The starting design is a 91-residue minibinder modelled against a DUF7147 domain-containing protein.

Target: MIQRFIELGEGYSDLYELLEIAKTNQERIAHMLQFETIKNDKKVCSLVVILKPTTTGDFQPLYICREGIPVFENKKSKRVILFEETAEQLGKKVATFTVKPSTTFPEKELFFNHLIGILRMNNFIPPMK

Starting design: SRREALRRFLRLLLRAVREALRRLGLDGYSEEEVEEAAAYFFNYFFSLEELAEAVGISVEEARRRVDRAARTFGPVLDRIRQEVYKFVFAQ

The binder lies along a target helix. Y44 and F45, on binder helix 2, and F46, in the following loop, cover the target from L110 to M121. From helix 4, R81, V84 and Y85 gather around target M121, while F89 meets H114 and I118. R2, on helix 1, forms a salt bridge with target E107. Throughout, residues numbered 97 and above are the target's, and all others the binder's.

All structures and binding effects here come from a prediction model, not from laboratory measurement.

## Trial 1: A5P/Y44S

A5 grazes target P106 and L110, while Y44 lies against R120 and M121 and hydrogen-bonds to R120 through its backbone. Predicted binding drops sharply, and the model cannot place the binder reliably. Serine removes a broad ring and proline can disrupt a helix, so either could be responsible.

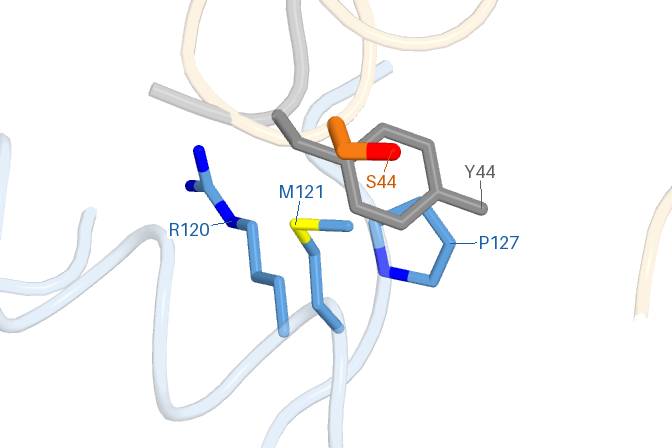
Y44S beside R120, M121 and P127, with the old side chain gray, the new one orange and target residues blue. Throughout, dashed lines are the polar contacts of just the one model drawn; the text goes by what most predictions agree on, which may be fewer bonds.

## Trial 2: S47T/Y85E/F89W

S47 brushes target M128, Y85 covers I118, M121 and N122, and F89 meets H114 and I118. Predicted affinity is compromised. T47 rests on M128, E85 keeps M121 and hydrogen-bonds to N122, and W89 shifts to T98 and K100. Neither 85 nor 89 still covers I118, which may outweigh the new contacts.

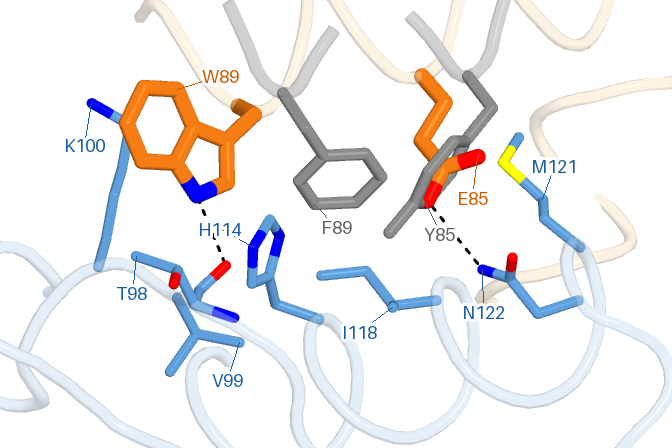
F89W and Y85E near T98, K100, H114, I118, M121 and N122.

## Trial 3: F45L/F46S

F45 sits over target H114, G117 and M121, and F46 over L110 and N113. In the prediction, this variant badly underperforms the working design, still the starting sequence. No credible complex emerges, probably because these adjacent rings supply much of the buried nonpolar surface.

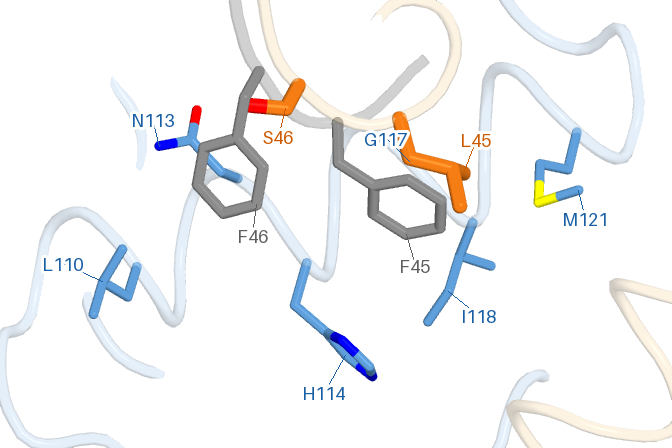
F45L and F46S, laid onto the earlier pose, near L110, N113, H114, G117 and M121.

## Trial 4: Y44F/R81Y

Y44 contacts target R120 and M121, and R81 lies along M121, hydrogen-bonding to its backbone. What follows for binding is a large predicted impairment, with the binder's placement uncertain. Y44F removes only a hydroxyl, so suspicion falls on exchanging a flexible arginine for a rigid ring, though neither mutation is tested alone.

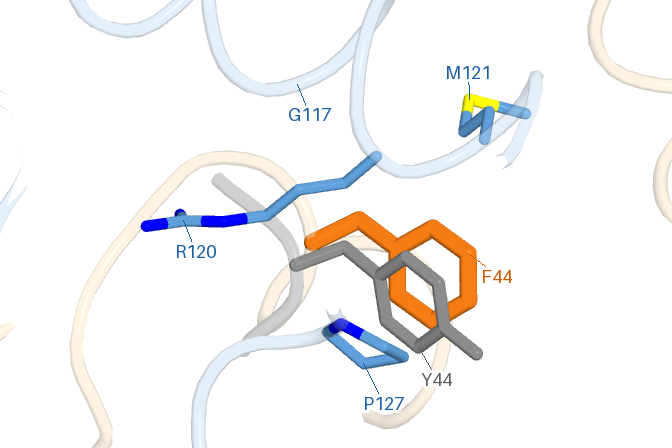
Y44F beside G117, R120, M121 and P127.

## Trial 5: N43F/Y44E

N43 lightly touches target M128, next to Y44's site on R120 and M121. Adding these mutations should make binding much weaker. The model finds no dependable arrangement. Glutamate might seem a partner for R120, but it probably cannot replace a ring's flat surface, and a new ring at 43 does not rescue the variant.

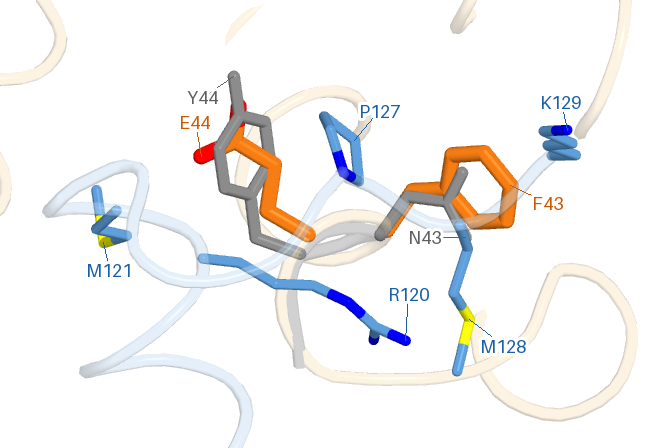
Y44E and N43F, laid onto the earlier pose, near R120, M121, P127 and M128.

## Trial 6: L6K/F46T

L6 skims target L110, which F46 covers along with N113. By the model's reckoning, this is a far weaker binder than the working design, with no trustworthy docking. Both mutations remove hydrophobic surface around L110, which may leave it poorly buried.

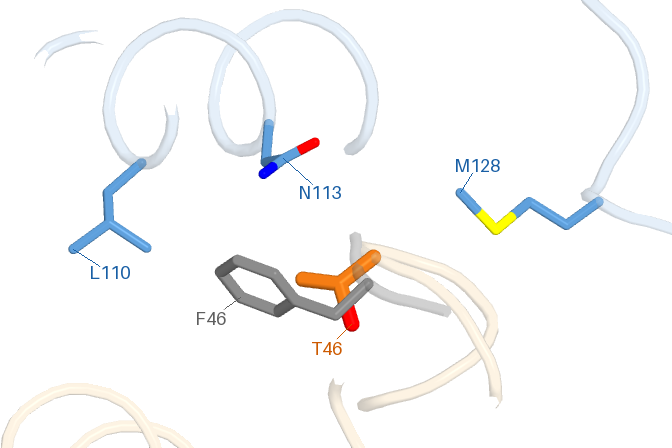
F46T, laid onto the earlier pose, near L110, N113 and M128.

## Trial 7: L6Q/F45D/R63K

L6 and R63 make glancing contact with target L110 and K129 respectively, while F45 covers H114, G117 and M121. Computed binding falls steeply, and the binder has no settled position. Aspartate is the likeliest cause, since burying a charge against glycine and methionine is costly.

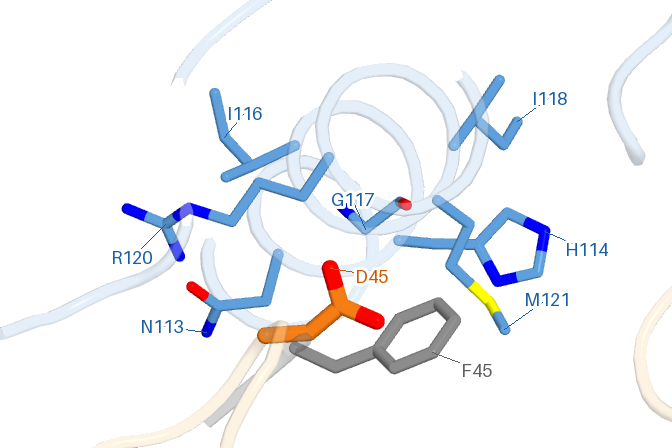
F45D, laid onto the earlier pose, near H114, G117, R120 and M121.

## Trial 8: F45A/F46L

Together, F45 and F46 span the target helix from L110 to M121. Modelled affinity is reduced. A45 only grazes N113, G117 and R120, L46 keeps N113 but loses L110, and F89 gains M121. The smaller side chains apparently cover too little, though staying nonpolar may help preserve a defined complex.

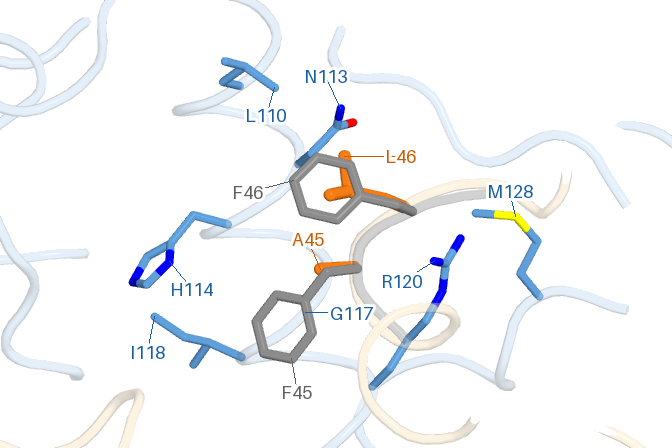
F45A and F46L near L110, N113, H114, G117 and R120.

## Trial 9: R2L/F45L

R2 pairs with target E107, and F45 lies across H114, G117 and M121. The variant is predicted to fall far short of the working design. L2 makes no lasting contact, L45 retains only G117, and F46 loses L110. New contacts from Y44 and F89 do not compensate. Since alanine at 45 accompanied a milder decline, the lost salt bridge may add to the damage.

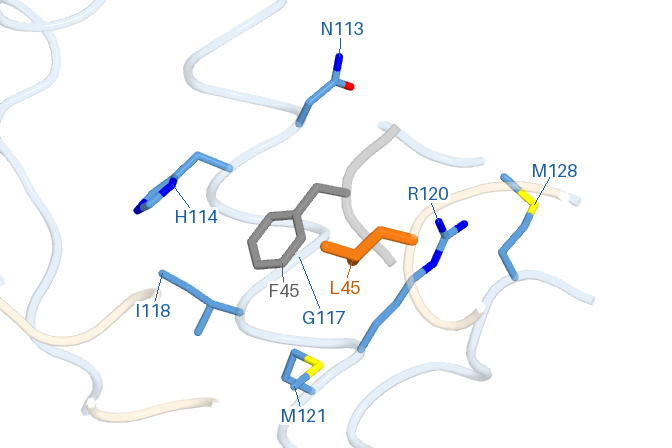
F45L near H114, G117, I118 and M121.

## Trial 10: L12Q/E33D/V76H

L12, E33 and V76, on helices 1, 2 and 4, have no persistent contact with the target. The predicted result is enhanced binding, and this becomes the working design. Q12 just reaches target K100, while D33 and H76 stay clear. The contacts do not explain the gain.

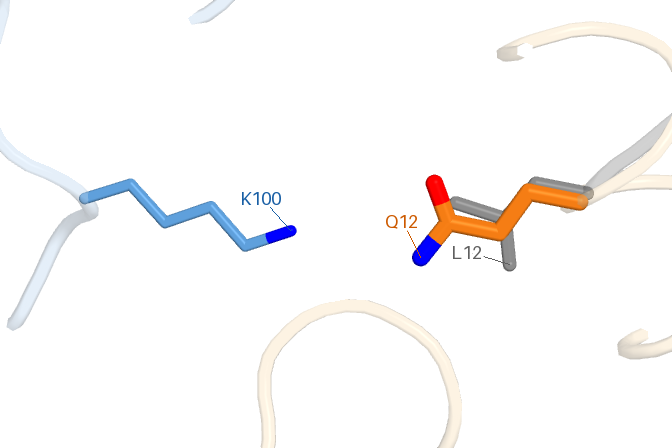
L12Q beside K100.

## Trial 11: R2M/A5R

In the new working design, R2 pairs with target E107 and touches L110, while A5 rests on P106. These mutations should weaken binding greatly. M2 keeps only L110, and R5 takes over the E107 salt bridge while touching P106 and L110. Y85 loses N122, and binder E50 approaches the like-charged E109. Moving the arginine may shift the binder unfavorably, even with the bridge restored.

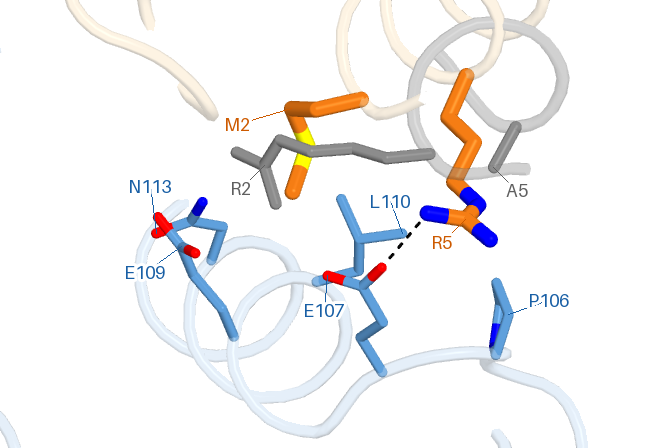
R2M and A5R near P106, E107, E109 and L110.

## Trial 12: N43S/F45G/R81K

N43 brushes target R120 and M128, F45 covers H114, G117 and M121, and R81 holds M121. The model rates this a much weaker binder. K81 preserves arginine's contacts, but S43 and G45 hardly reach the target, and R2, Y44 and V84 lose contact with E107, P127 and M121 respectively. Glycine at 45 probably leaves a gap and may loosen helix 2.

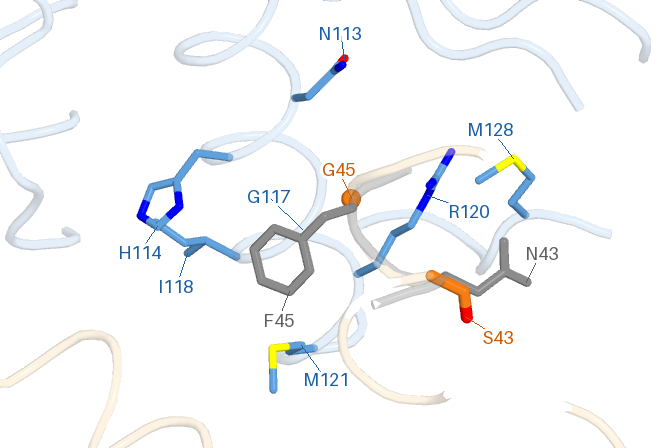
F45G and N43S near N113, H114, G117, R120 and M128.

## Trial 13: A70R/A90Q

Neither of these helix 4 alanines has regular contact with the target. Predicted binding rises, and both mutations join the working design. R70 and Q90 also stay off the target. Long polar side chains can suit an exposed helix, but the interface offers no explanation.

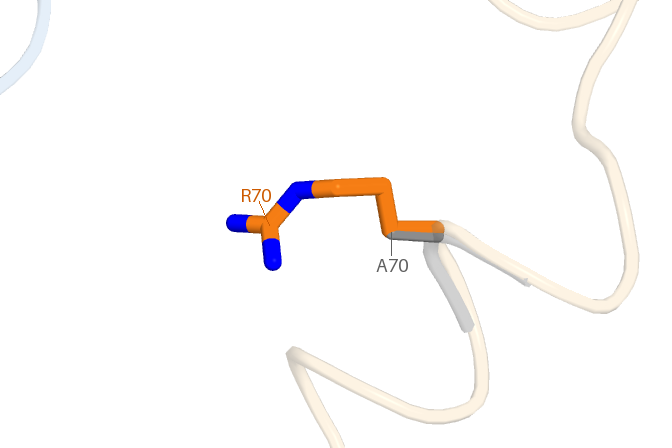
A70R, with no target residue close enough to draw.

## Trial 14: F41H/Y85P

F41 grazes target M121, while Y85 covers I118, M121 and N122 and hydrogen-bonds to N122. Expected affinity is severely compromised. H41 and P85 both contact M121, but position 85 loses I118 and N122, and R2 leaves L110. Proline probably costs both the ring's reach and the regularity of helix 4.

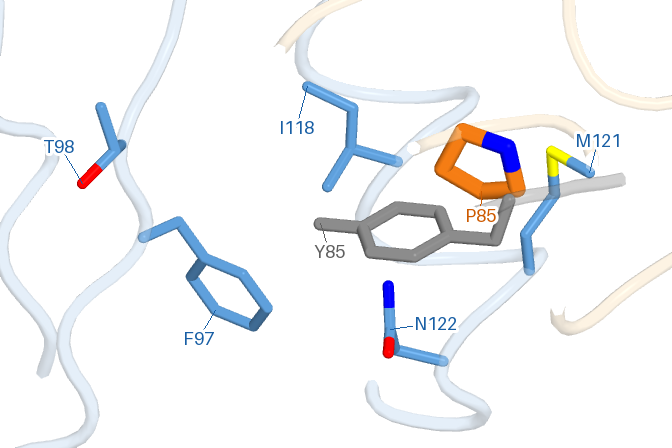
Y85P near I118, M121 and N122.

## Trial 15: Q82K/F89Q

Q82 stays off the target, while F89 lies against H114 and I118. In the model, this variant outperforms the working design and replaces it. K82 makes no sustained contact, and Q89 trades the ring's contacts for a hydrogen bond to the backbone of target T98. R2 gains a salt bridge to E109, while Y85 loses its hydrogen bond to N122.

The new polar contacts may explain the gain. However, W89 also bonded to T98 in trial 2, where Y85 was replaced, so that bond alone does not ensure improvement.

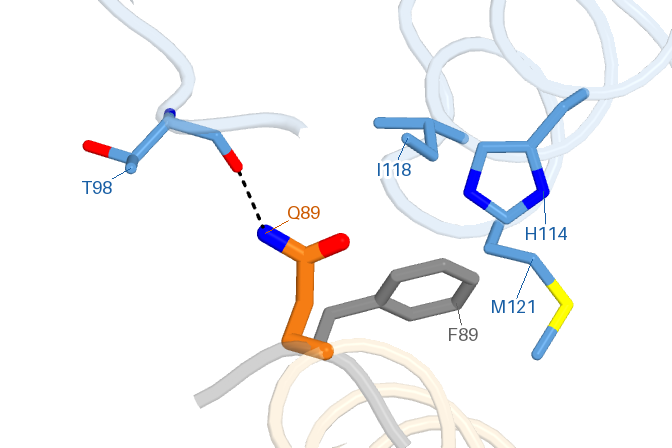
F89Q near T98, H114, I118 and M121.

## Trial 16: S47L/R81Y

S47 now rests on target M128, and R81 still hydrogen-bonds to the M121 backbone. The computed consequence is a severe loss of binding, without a convincing complex. Both variants containing R81Y behave this way, suggesting that tyrosine fits poorly where arginine or lysine can reach the backbone, although L47 may contribute.

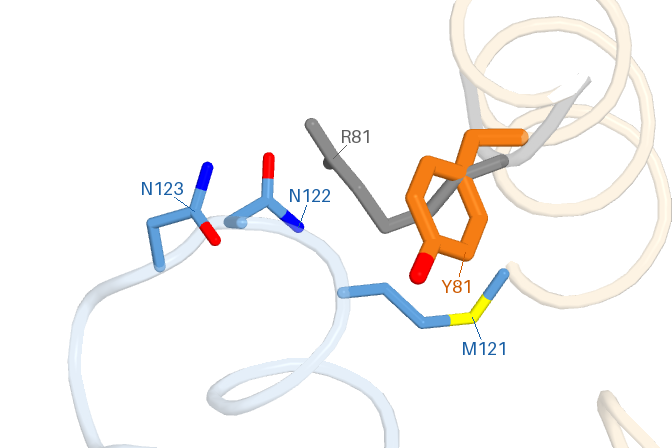
R81Y beside M121, N122 and N123.

## Trial 17: R2E/N43L

R2 bridges target E107 and E109, and N43 skims R120 and M128. Binding should become far weaker with these mutations. L43 keeps the same light contacts, while E2 touches L110 and brings a negative charge close to E107. Y85 regains its N122 bond and E50 leaves E109, but replacing attraction with repulsion at position 2 probably dominates.

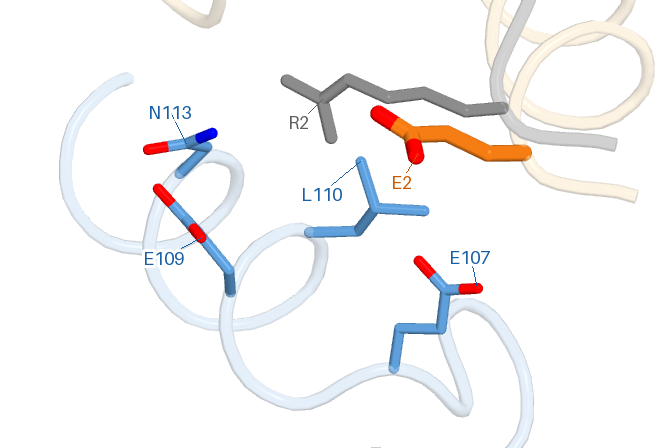
R2E near E107, E109, L110 and N113.

## Trial 18: Y44H/R63V/Y85I

Y44 contacts target R120, M121 and P127, R63 has no consistent partner there, and Y85 covers I118, M121 and N122. The model judges this a weaker binder than the working design. H44 keeps R120, including the backbone hydrogen bond, and M121, but loses P127. V63 stays clear, and I85 retains only M121. Both tyrosine replacements appear too short to cover the same surface.

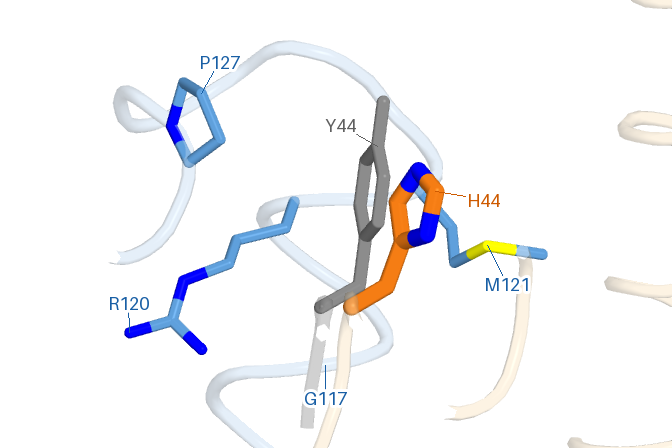
Y44H beside G117, R120, M121 and P127.

## What the target wants

The best design comes from trial 15 and carries L12Q/E33D/A70R/V76H/Q82K/F89Q/A90Q. It is predicted to bind far better than the start, with a confidently modelled interface.

Final design: SRREALRRFLRQLLRAVREALRRLGLDGYSEEDVEEAAAYFFNYFFSLEELAEAVGISVEEARRRVDRARRTFGPHLDRIRKEVYKFVQQQ

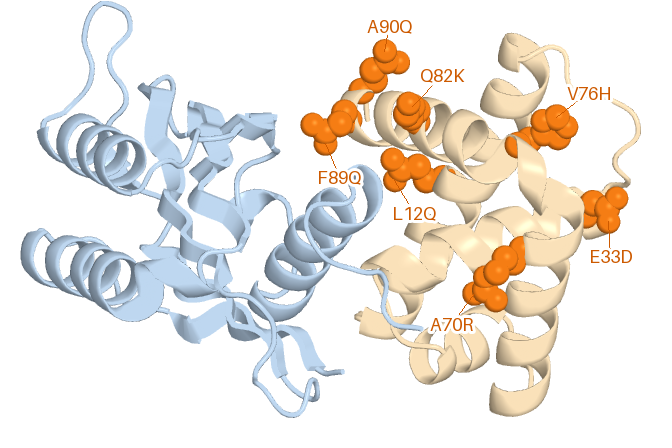
The final complex, with the target pale blue, the binder pale orange and side chains that differ from the start as orange spheres.

The predictions favor keeping the aromatic run of Y44, F45 and F46 against the target helix: Y44 on R120, M121 and P127, F45 over H114, G117 and M121, and F46 on L110 and N113. Target G117 has no side chain, which probably makes room for a large ring. On helix 4, they favor R81 reaching the M121 backbone, nonpolar V84 against M121, and Y85 extending to I118 and N122.

At the edges, they favor a positive R2 facing target E107 and E109, and accommodate a polar Q89 beside the T98 backbone. S47 and L48 add contacts with target M128 and K129. E50 remains near the like-charged E109, an untested place to look for improvement. Polar substitutions away from the interface accompany the gains, for reasons the contacts leave open.

The predictions argue against small or charged replacements for the central rings, tyrosine at 81, proline in the contacting helices, and removing or reversing the charge at 2. Because every trial combines mutations, these preferences remain inferences.